The site on the acyl-coenzyme A thioesterase PaaI posed a mixed chemical problem. Aromatic side chains on a helix and aliphatic ones on the neighboring strands lay among arginines and carboxylates, so a partner had to cover nonpolar surface while accommodating charges of both signs. The starting design was a helical minibinder of 82 residues. All structures and binding outcomes here came from computation, not experiment.

Target sequence: MSHNAWRNARAMYENDACAQAYGIDIIEMDEGVAVLTMTVTPQMLNGHKSCHGGQLFTLADTAFAYACNSQGLAAVASGCTIDFVRPAFAQDKLTATAQVRHQGKQTGVYDIEIVNQEHKTVALFRGKSHRIGGTITGEA

Starting binder: MSEVERAIERGREARRRDDAGTITRRERKEAYSPLFRLMAEHHRAIAEIDARGARGEGSAEERERRKRALRRIIKRAREIFA

Predicted structure:
Amino acid sequence: MSHNAWRNARAMYENDACAQAYGIDIIEMDEGVAVLTMTVTPQMLNGHKSCHGGQLFTLADTAFAYACNSQGLAAVASGCTIDFVRPAFAQDKLTATAQVRHQGKQTGVYDIEIVNQEHKTVALFRGKSHRIGGTITGEA
Amino acid sequence: MSEVERAIERGREARRRDDAGTITRRERKEAYSPLFRLMAEHHRAIAEIDARGARGEGSAEERERRKRALRRIIKRAREIFA
């Protein structure tokens, strides 16, 4: 069905307390693609007044999760790497773009780039997904 | 018409076109993205109501009434993706 990636994203988002608490918005969905935004809040800052790396990781990992589950087959992260390229600051609007590079039967590889409102790279993330059987709703 | 109602009506029209195969990827994004934002905002509002209740603020009846109103809007947005 032509809206399947958005349907799957809705099913995931409904119970995604993390994405909801972080104010993460989903602005684009397609098969193996997810584009999410998050505004950096004061609560996300470290002692140097820049966004904690863990918060950037959470945004990238969330985009990864929506991309690798976009076709409805339940998948989890099996490994990832992240590189922090630029600091982000309070009020920055960050955009994470997740894109599939390879999807096998069980394992997928996804790249995620976080950019700020000036379109400058903040972080780069690569995730390896593993399909665990069944659908994201738990129904076969 | 409110922004909430406008987003829901646009989403319903987009879903009809989606089912008919007459919608583009850009048109999906433009119609569906605001519905996700709407749901996100309403879920966060429910979470805030619960947090205040855990601190002993307000009546349980008042909190449930407010949450029901928020849930009705979430349900309407959710149904577009059914």

Each mutant was compared with the baseline, the best design up to that point. Changes always refer to the binder.

## S33W

Ser33, on the binder's second helix, rested against the target's Ile27. With tryptophan there, the mutant was a much poorer predicted binder and was dropped. No reliable pose emerged, perhaps because the indole was too large to fit so close to the target's strand.

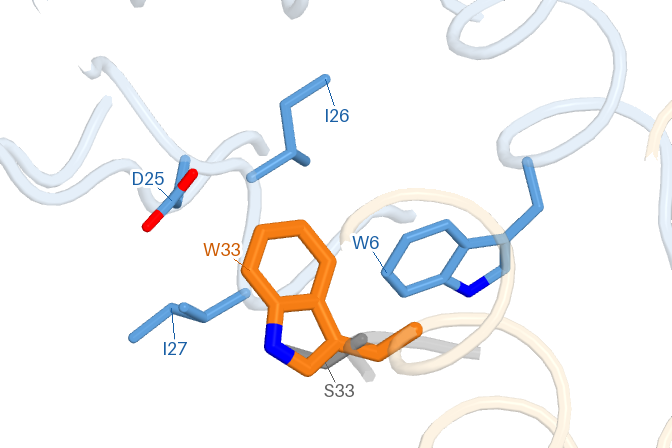
S33W near target Trp6, Ile26 and Ile27, with the old side chain in gray, the new one in orange and target residues in blue. Here and below, any dashes link polar atoms that lie close in one sampled model; the description keeps to bonds found in a majority of the models.

## R28M

Arg28, also on helix 2, lay against the target's Ser2 and hydrogen-bonded to it. Methionine made a poorer predicted binder, with an uncertain placement, so arginine stayed. The hydrogen bond may have mattered in this version of the interface.

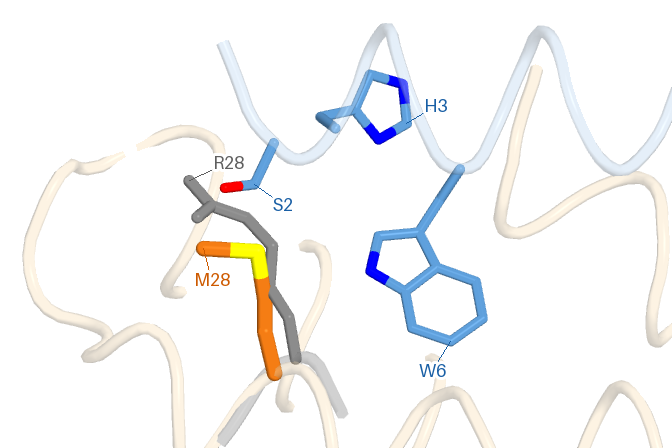
R28M beside target Ser2, His3 and Trp6.

## Y32N/R37P

On helix 2, Tyr32 covered the target's His3 and Trp6, while Arg37 only grazed its Asp25. The pair was rejected as a poorer predicted binder, and its pose was unresolved. Losing the ring or distorting the helix with proline could each have been responsible.

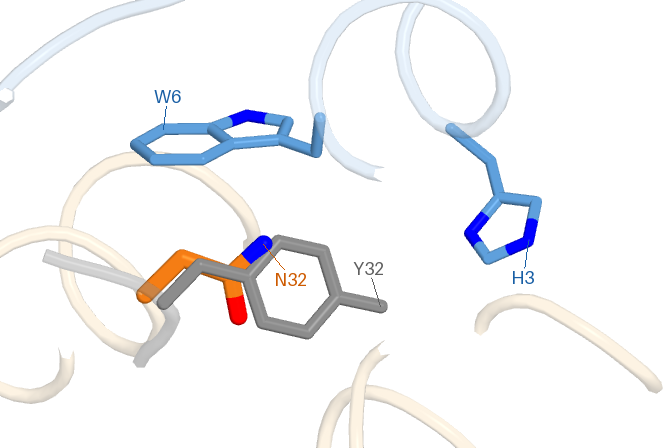
Y32N with target His3 and Trp6.

## D18R/F36A

Asp18, on helix 1, touched the target's His3 and hydrogen-bonded to its Ser2. Phe36, midway along helix 2, nestled among target Trp6, Ala9, Arg10, Tyr13 and Ile26. This mutant was a far poorer predicted binder and went no further. It lacked a dependable pose. Alanine probably left the nonpolar pocket empty, although the charge reversal may also have hurt.

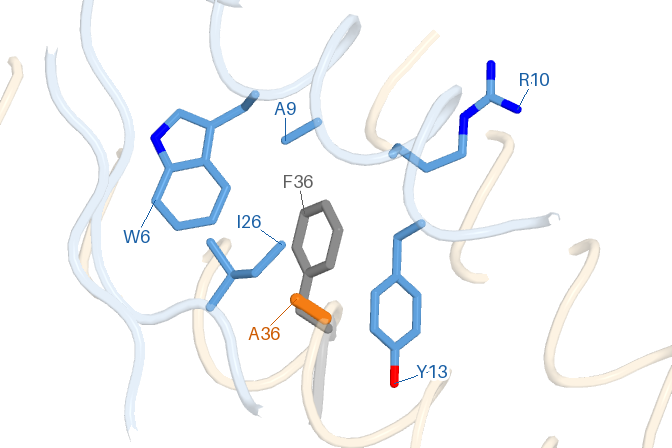
F36A, overlaid on the baseline pose, among target Trp6, Ala9, Arg10, Tyr13 and Ile26.

## M39F/R68A

Met39, on helix 2, leaned on the target's Arg10, and Arg68, on helix 3, had no lasting contact with the target. The result was a better predicted binder, and both changes entered the baseline. Phe39 reached target Tyr13 as well as Arg10, while Ala68 remained out of contact. Broader coverage by the ring was a plausible cause, but neither change was tested alone.

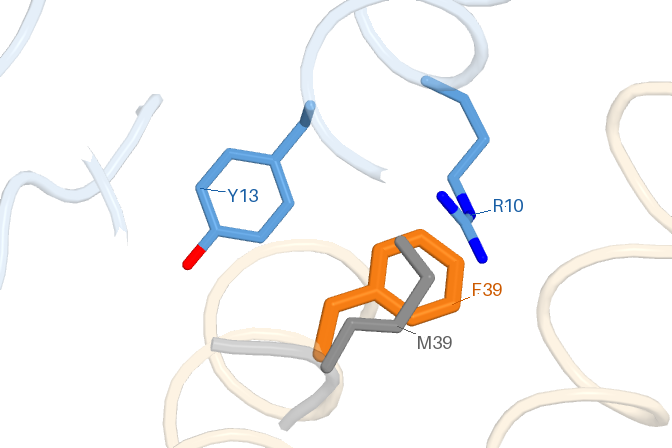
M39F next to target Arg10 and Tyr13.

## K29P/F39I

Lys29, on helix 2, formed a salt bridge with the target's Glu28, and Phe39 lay against its Arg10 and Tyr13. Together the changes gave a much poorer predicted binder, which was discarded. It could not be placed with confidence. Proline removed a charge and may have bent the helix, while isoleucine lacked the ring's flat face.

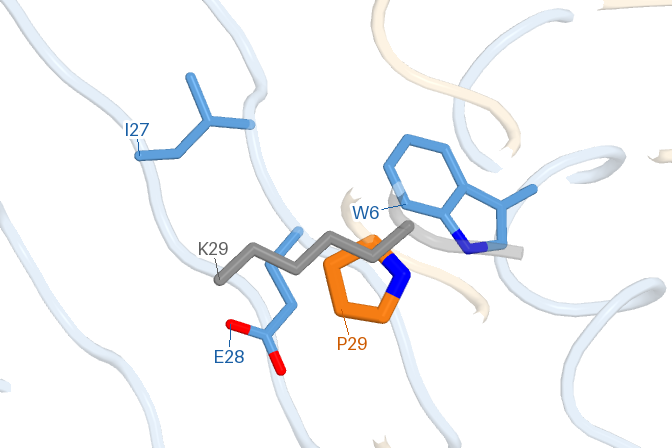
K29P, overlaid on the baseline pose, near target Trp6, Ile27 and Glu28.

## R28T/F36N

Arg28 still hydrogen-bonded to the target's Ser2, and Phe36 sat among its Trp6, Ala9, Arg10 and Ile26. Again the mutant was a far poorer predicted binder, with no trustworthy pose, and the baseline stood. A small polar amide seemed ill suited to Phe36's pocket, though Thr28 could have shared the blame.

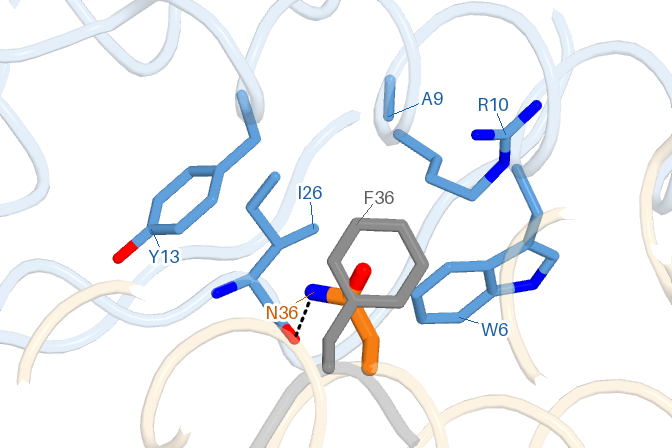
F36N among target Trp6, Ala9, Arg10, Tyr13 and Ile26.

## A40V

Ala40, on helix 2, just brushed the target's Tyr13 and Asp25. Valine gave an about equally good predicted binder and was not adopted. It packed against Tyr13, and binder Phe39 and Arg78 gained contact with target Glu14. There seemed to be room for the extra bulk but little reward for it.

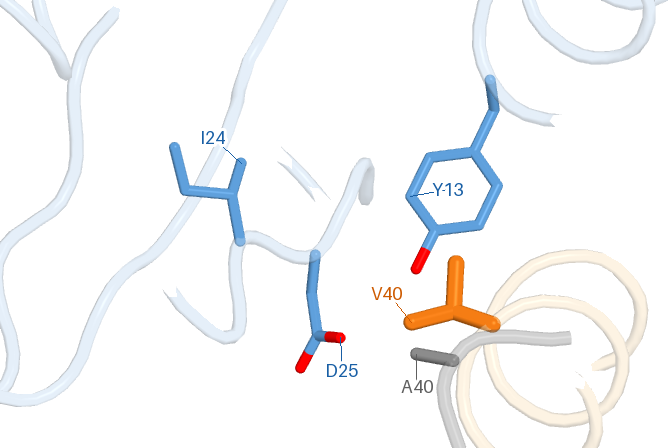
A40V beside target Tyr13, Ile24 and Asp25.

## R15Y/F39Y

Arg15, on helix 1, had no steady partner in this baseline, while Phe39 touched the target's Arg10 and Tyr13. The mutant was neither a better nor a poorer predicted binder, so the baseline remained. Tyr15 met target His3, and Tyr39 kept Arg10 but traded Tyr13 for a hydrogen bond to Glu14. Binder Arg44 gained a hydrogen bond to the backbone of target Ile24, while binder Arg25 lost packing on target Asp30. Gains and losses may have cancelled.

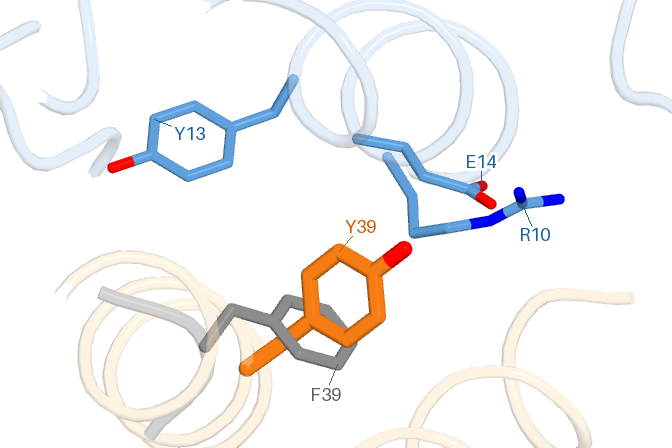
F39Y with target Arg10, Tyr13 and Glu14.

## R25E/A82L

Arg25, on helix 2, formed salt bridges with the target's Glu28 and Asp30, and the terminal Ala82 skimmed its Arg7. A much poorer predicted binder resulted and was set aside. Its pose was uncertain. Repulsion between the new glutamate and the two target carboxylates was the likeliest cause, though leucine's part was unknown.

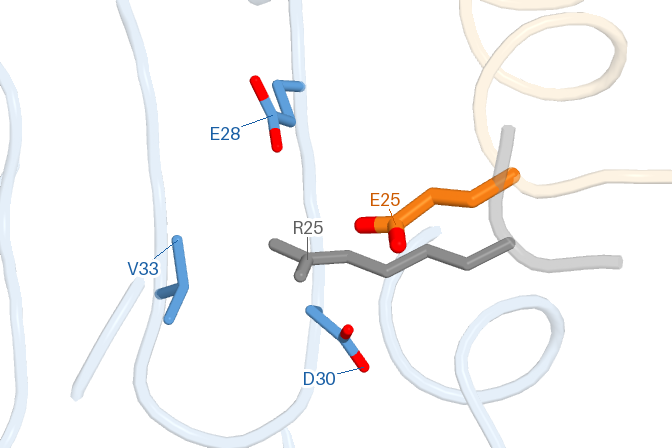
R25E near target Glu28, Asp30 and Val33.

## R25Q/Y32R

This mutant replaced Arg25, with its two salt bridges, and Tyr32, which rested on the target's Trp6. It was a poorer predicted binder and was not kept. The binder docked differently, with Gln25 against target Gln20 and Ala21, and Arg32 touching Tyr13 and pairing with Asp25. Removing a charged and an aromatic anchor together probably undermined the original arrangement.

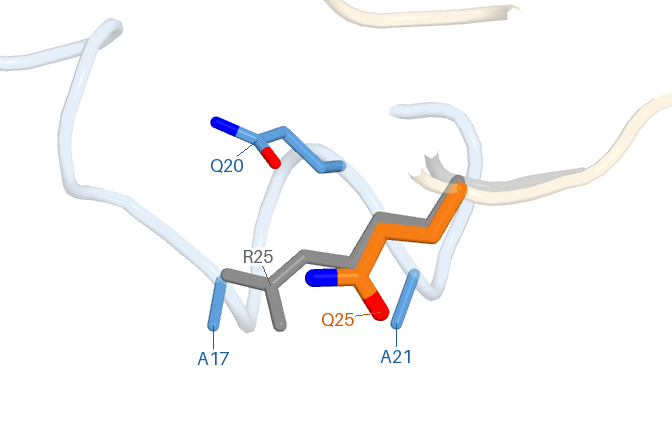
R25Q, with the two binders superimposed, near target Ala17, Gln20 and Ala21.

## R15L

Arg15 still lacked a stable contact with the target. Leucine alone produced a better predicted binder and became part of the baseline. It packed on target His3, and binder Tyr32 gained a hydrogen bond to that histidine. Binder Phe39 also reached target Glu14, and binder Arg44 bonded to the target's Ile24 backbone. Leucine may have helped by covering His3 and removing a positive charge near target Arg7.

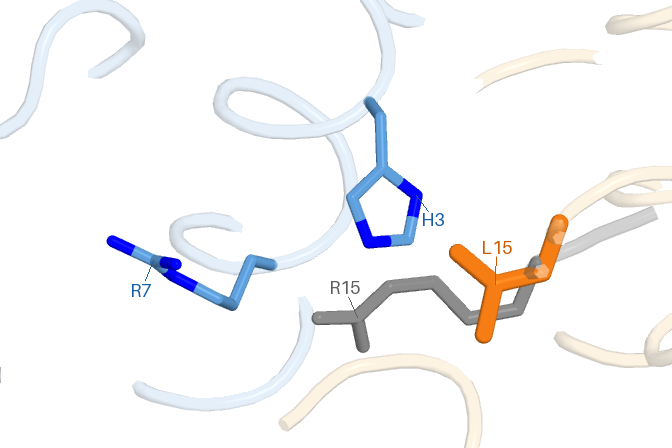
R15L beside target His3 and Arg7.

## R28M on the Leu15 baseline

Arg28 again touched and hydrogen-bonded to the target's Ser2. This time methionine yielded a better predicted binder and was carried forward. It packed against target Ser2 and His3. The baseline had acquired M39F, R68A and R15L since the earlier attempt, so the effect depended on context. Possibly Leu15 and Met28 formed a shared nonpolar surface around His3, making the hydrogen bond dispensable.

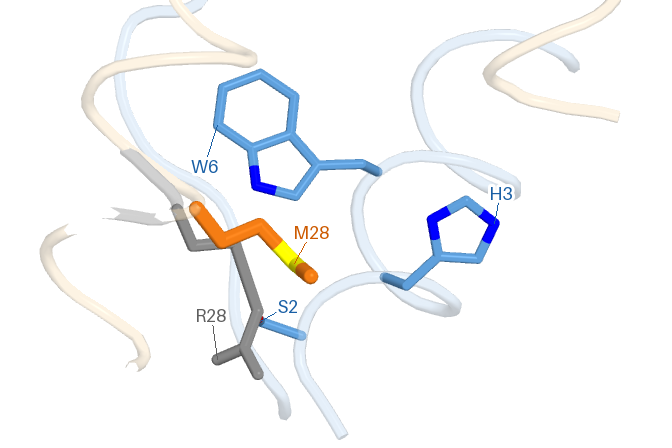
R28M with target Ser2, His3 and Trp6.

## R25N/H43R

Arg25 now paired with the target's Asp30, and His43, on helix 2, lay against its Glu14. The mutant was rejected as a far poorer predicted binder. No convincing pose was found. Loss of the salt bridge fitted the earlier results at position 25, but each of those mutants, like this one, carried a second change.

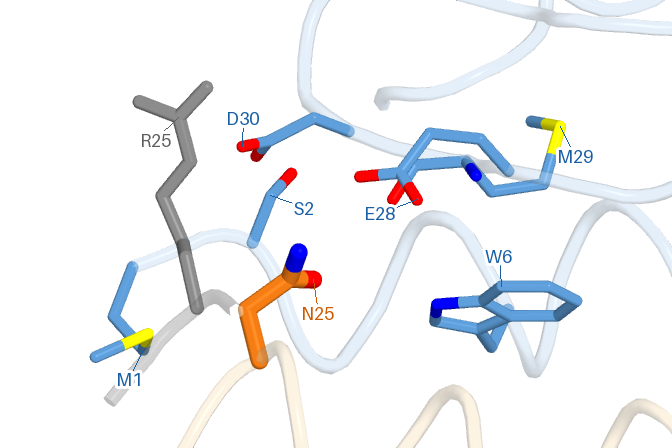
R25N near target Glu28, Met29 and Asp30.

## D18S/S33G

Asp18 by now only grazed the target's His3, while Ser33 touched its Ile27 and hydrogen-bonded to that residue's backbone. The two changes made a better predicted binder, and both were retained. Ser18 stayed marginal, and Gly33 lightly touched target Trp6, Ile26 and Ile27. Binder Met28 gained target Trp6, and binder Arg37 settled on target Asp25, though near the like charge of Lys93. Binder Phe39 lost target Tyr13. Glycine may have let the helix sit closer, consistent with the tryptophan result, but its effect was not separated from that of Ser18.

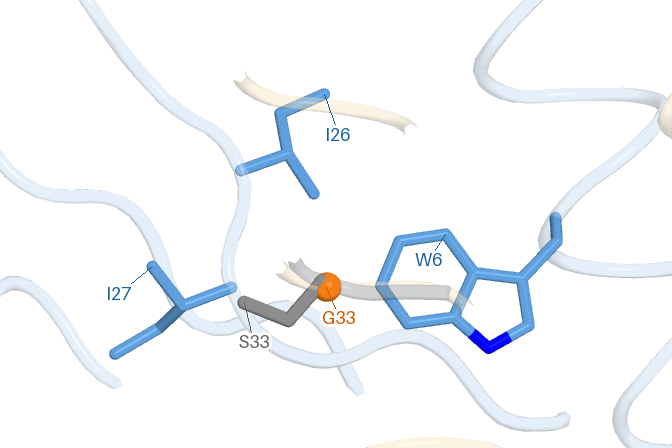
S33G beside target Trp6, Ile26 and Ile27.

## F81R

Phe81, at the end of helix 3, packed on the target's Trp6 and Arg10, and its backbone hydrogen-bonded to Arg10. Arginine there made a much poorer predicted binder, so phenylalanine stayed. Arg81 found no steady contact, and the pose shifted. Binder Met28 lost target Ser2 and His3, and binder Tyr32 lost its hydrogen bond to His3. New contacts, including a salt bridge from binder Asp19 to target Arg7, did not compensate. The change probably cost a nonpolar anchor while bringing a positive charge toward the target's arginines.

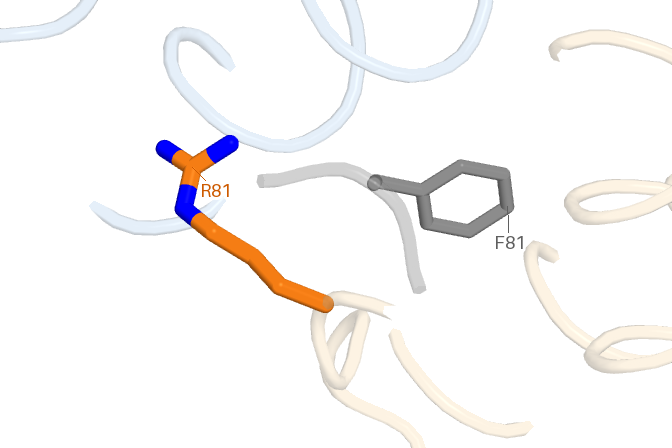
F81R, with the two binders superimposed and no target residue drawn.

## The resulting design

The best design overall was the D18S/S33G mutant, carrying R15L/D18S/R28M/S33G/M39F/R68A in total. It was a far better predicted binder than the start, and its interface was modelled with confidence.

Final binder: MSEVERAIERGREALRRSDAGTITRREMKEAYGPLFRLFAEHHRAIAEIDARGARGEGSAEERERRKAALRRIIKRAREIFA

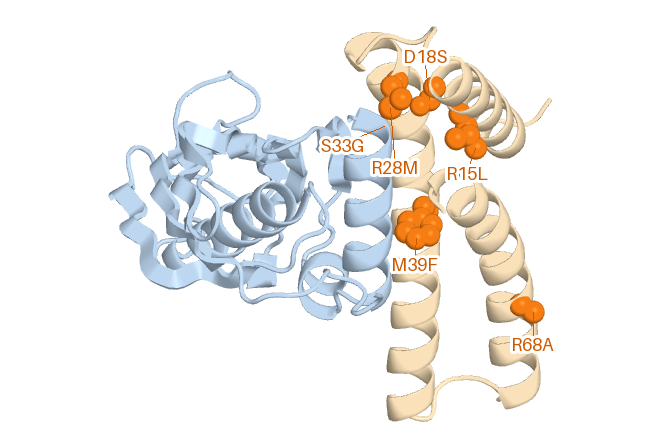
The final complex, with the target in pale blue, the binder in pale orange and the side chains that differ from the start as orange spheres.

## What the predictions favored

The predictions favored aromatic cover over the target's Trp6, Arg10 and Tyr13, supplied by binder Tyr32, Phe36, Phe39 and Phe81. Of these, only Phe81 was changed on its own. Near target Ser2 and His3, they favored leucine at binder position 15 and methionine at 28, the latter only in the later background. Position 33 appeared to need a very small residue, while 40 tolerated alanine or valine.

Around that core, binder Arg25, Lys29, Arg44 and Arg78 paired with target Asp30, Glu28, Asp25 and Glu14, respectively, although Arg44 and Arg78 were never varied. The predictions argued against bulk at binder position 33 and arginine at 81. On the weaker evidence of paired changes, they also disfavored small or polar residues at 36, loss of the ring at 32, loss of the positive charge at 25, and proline in helix 2.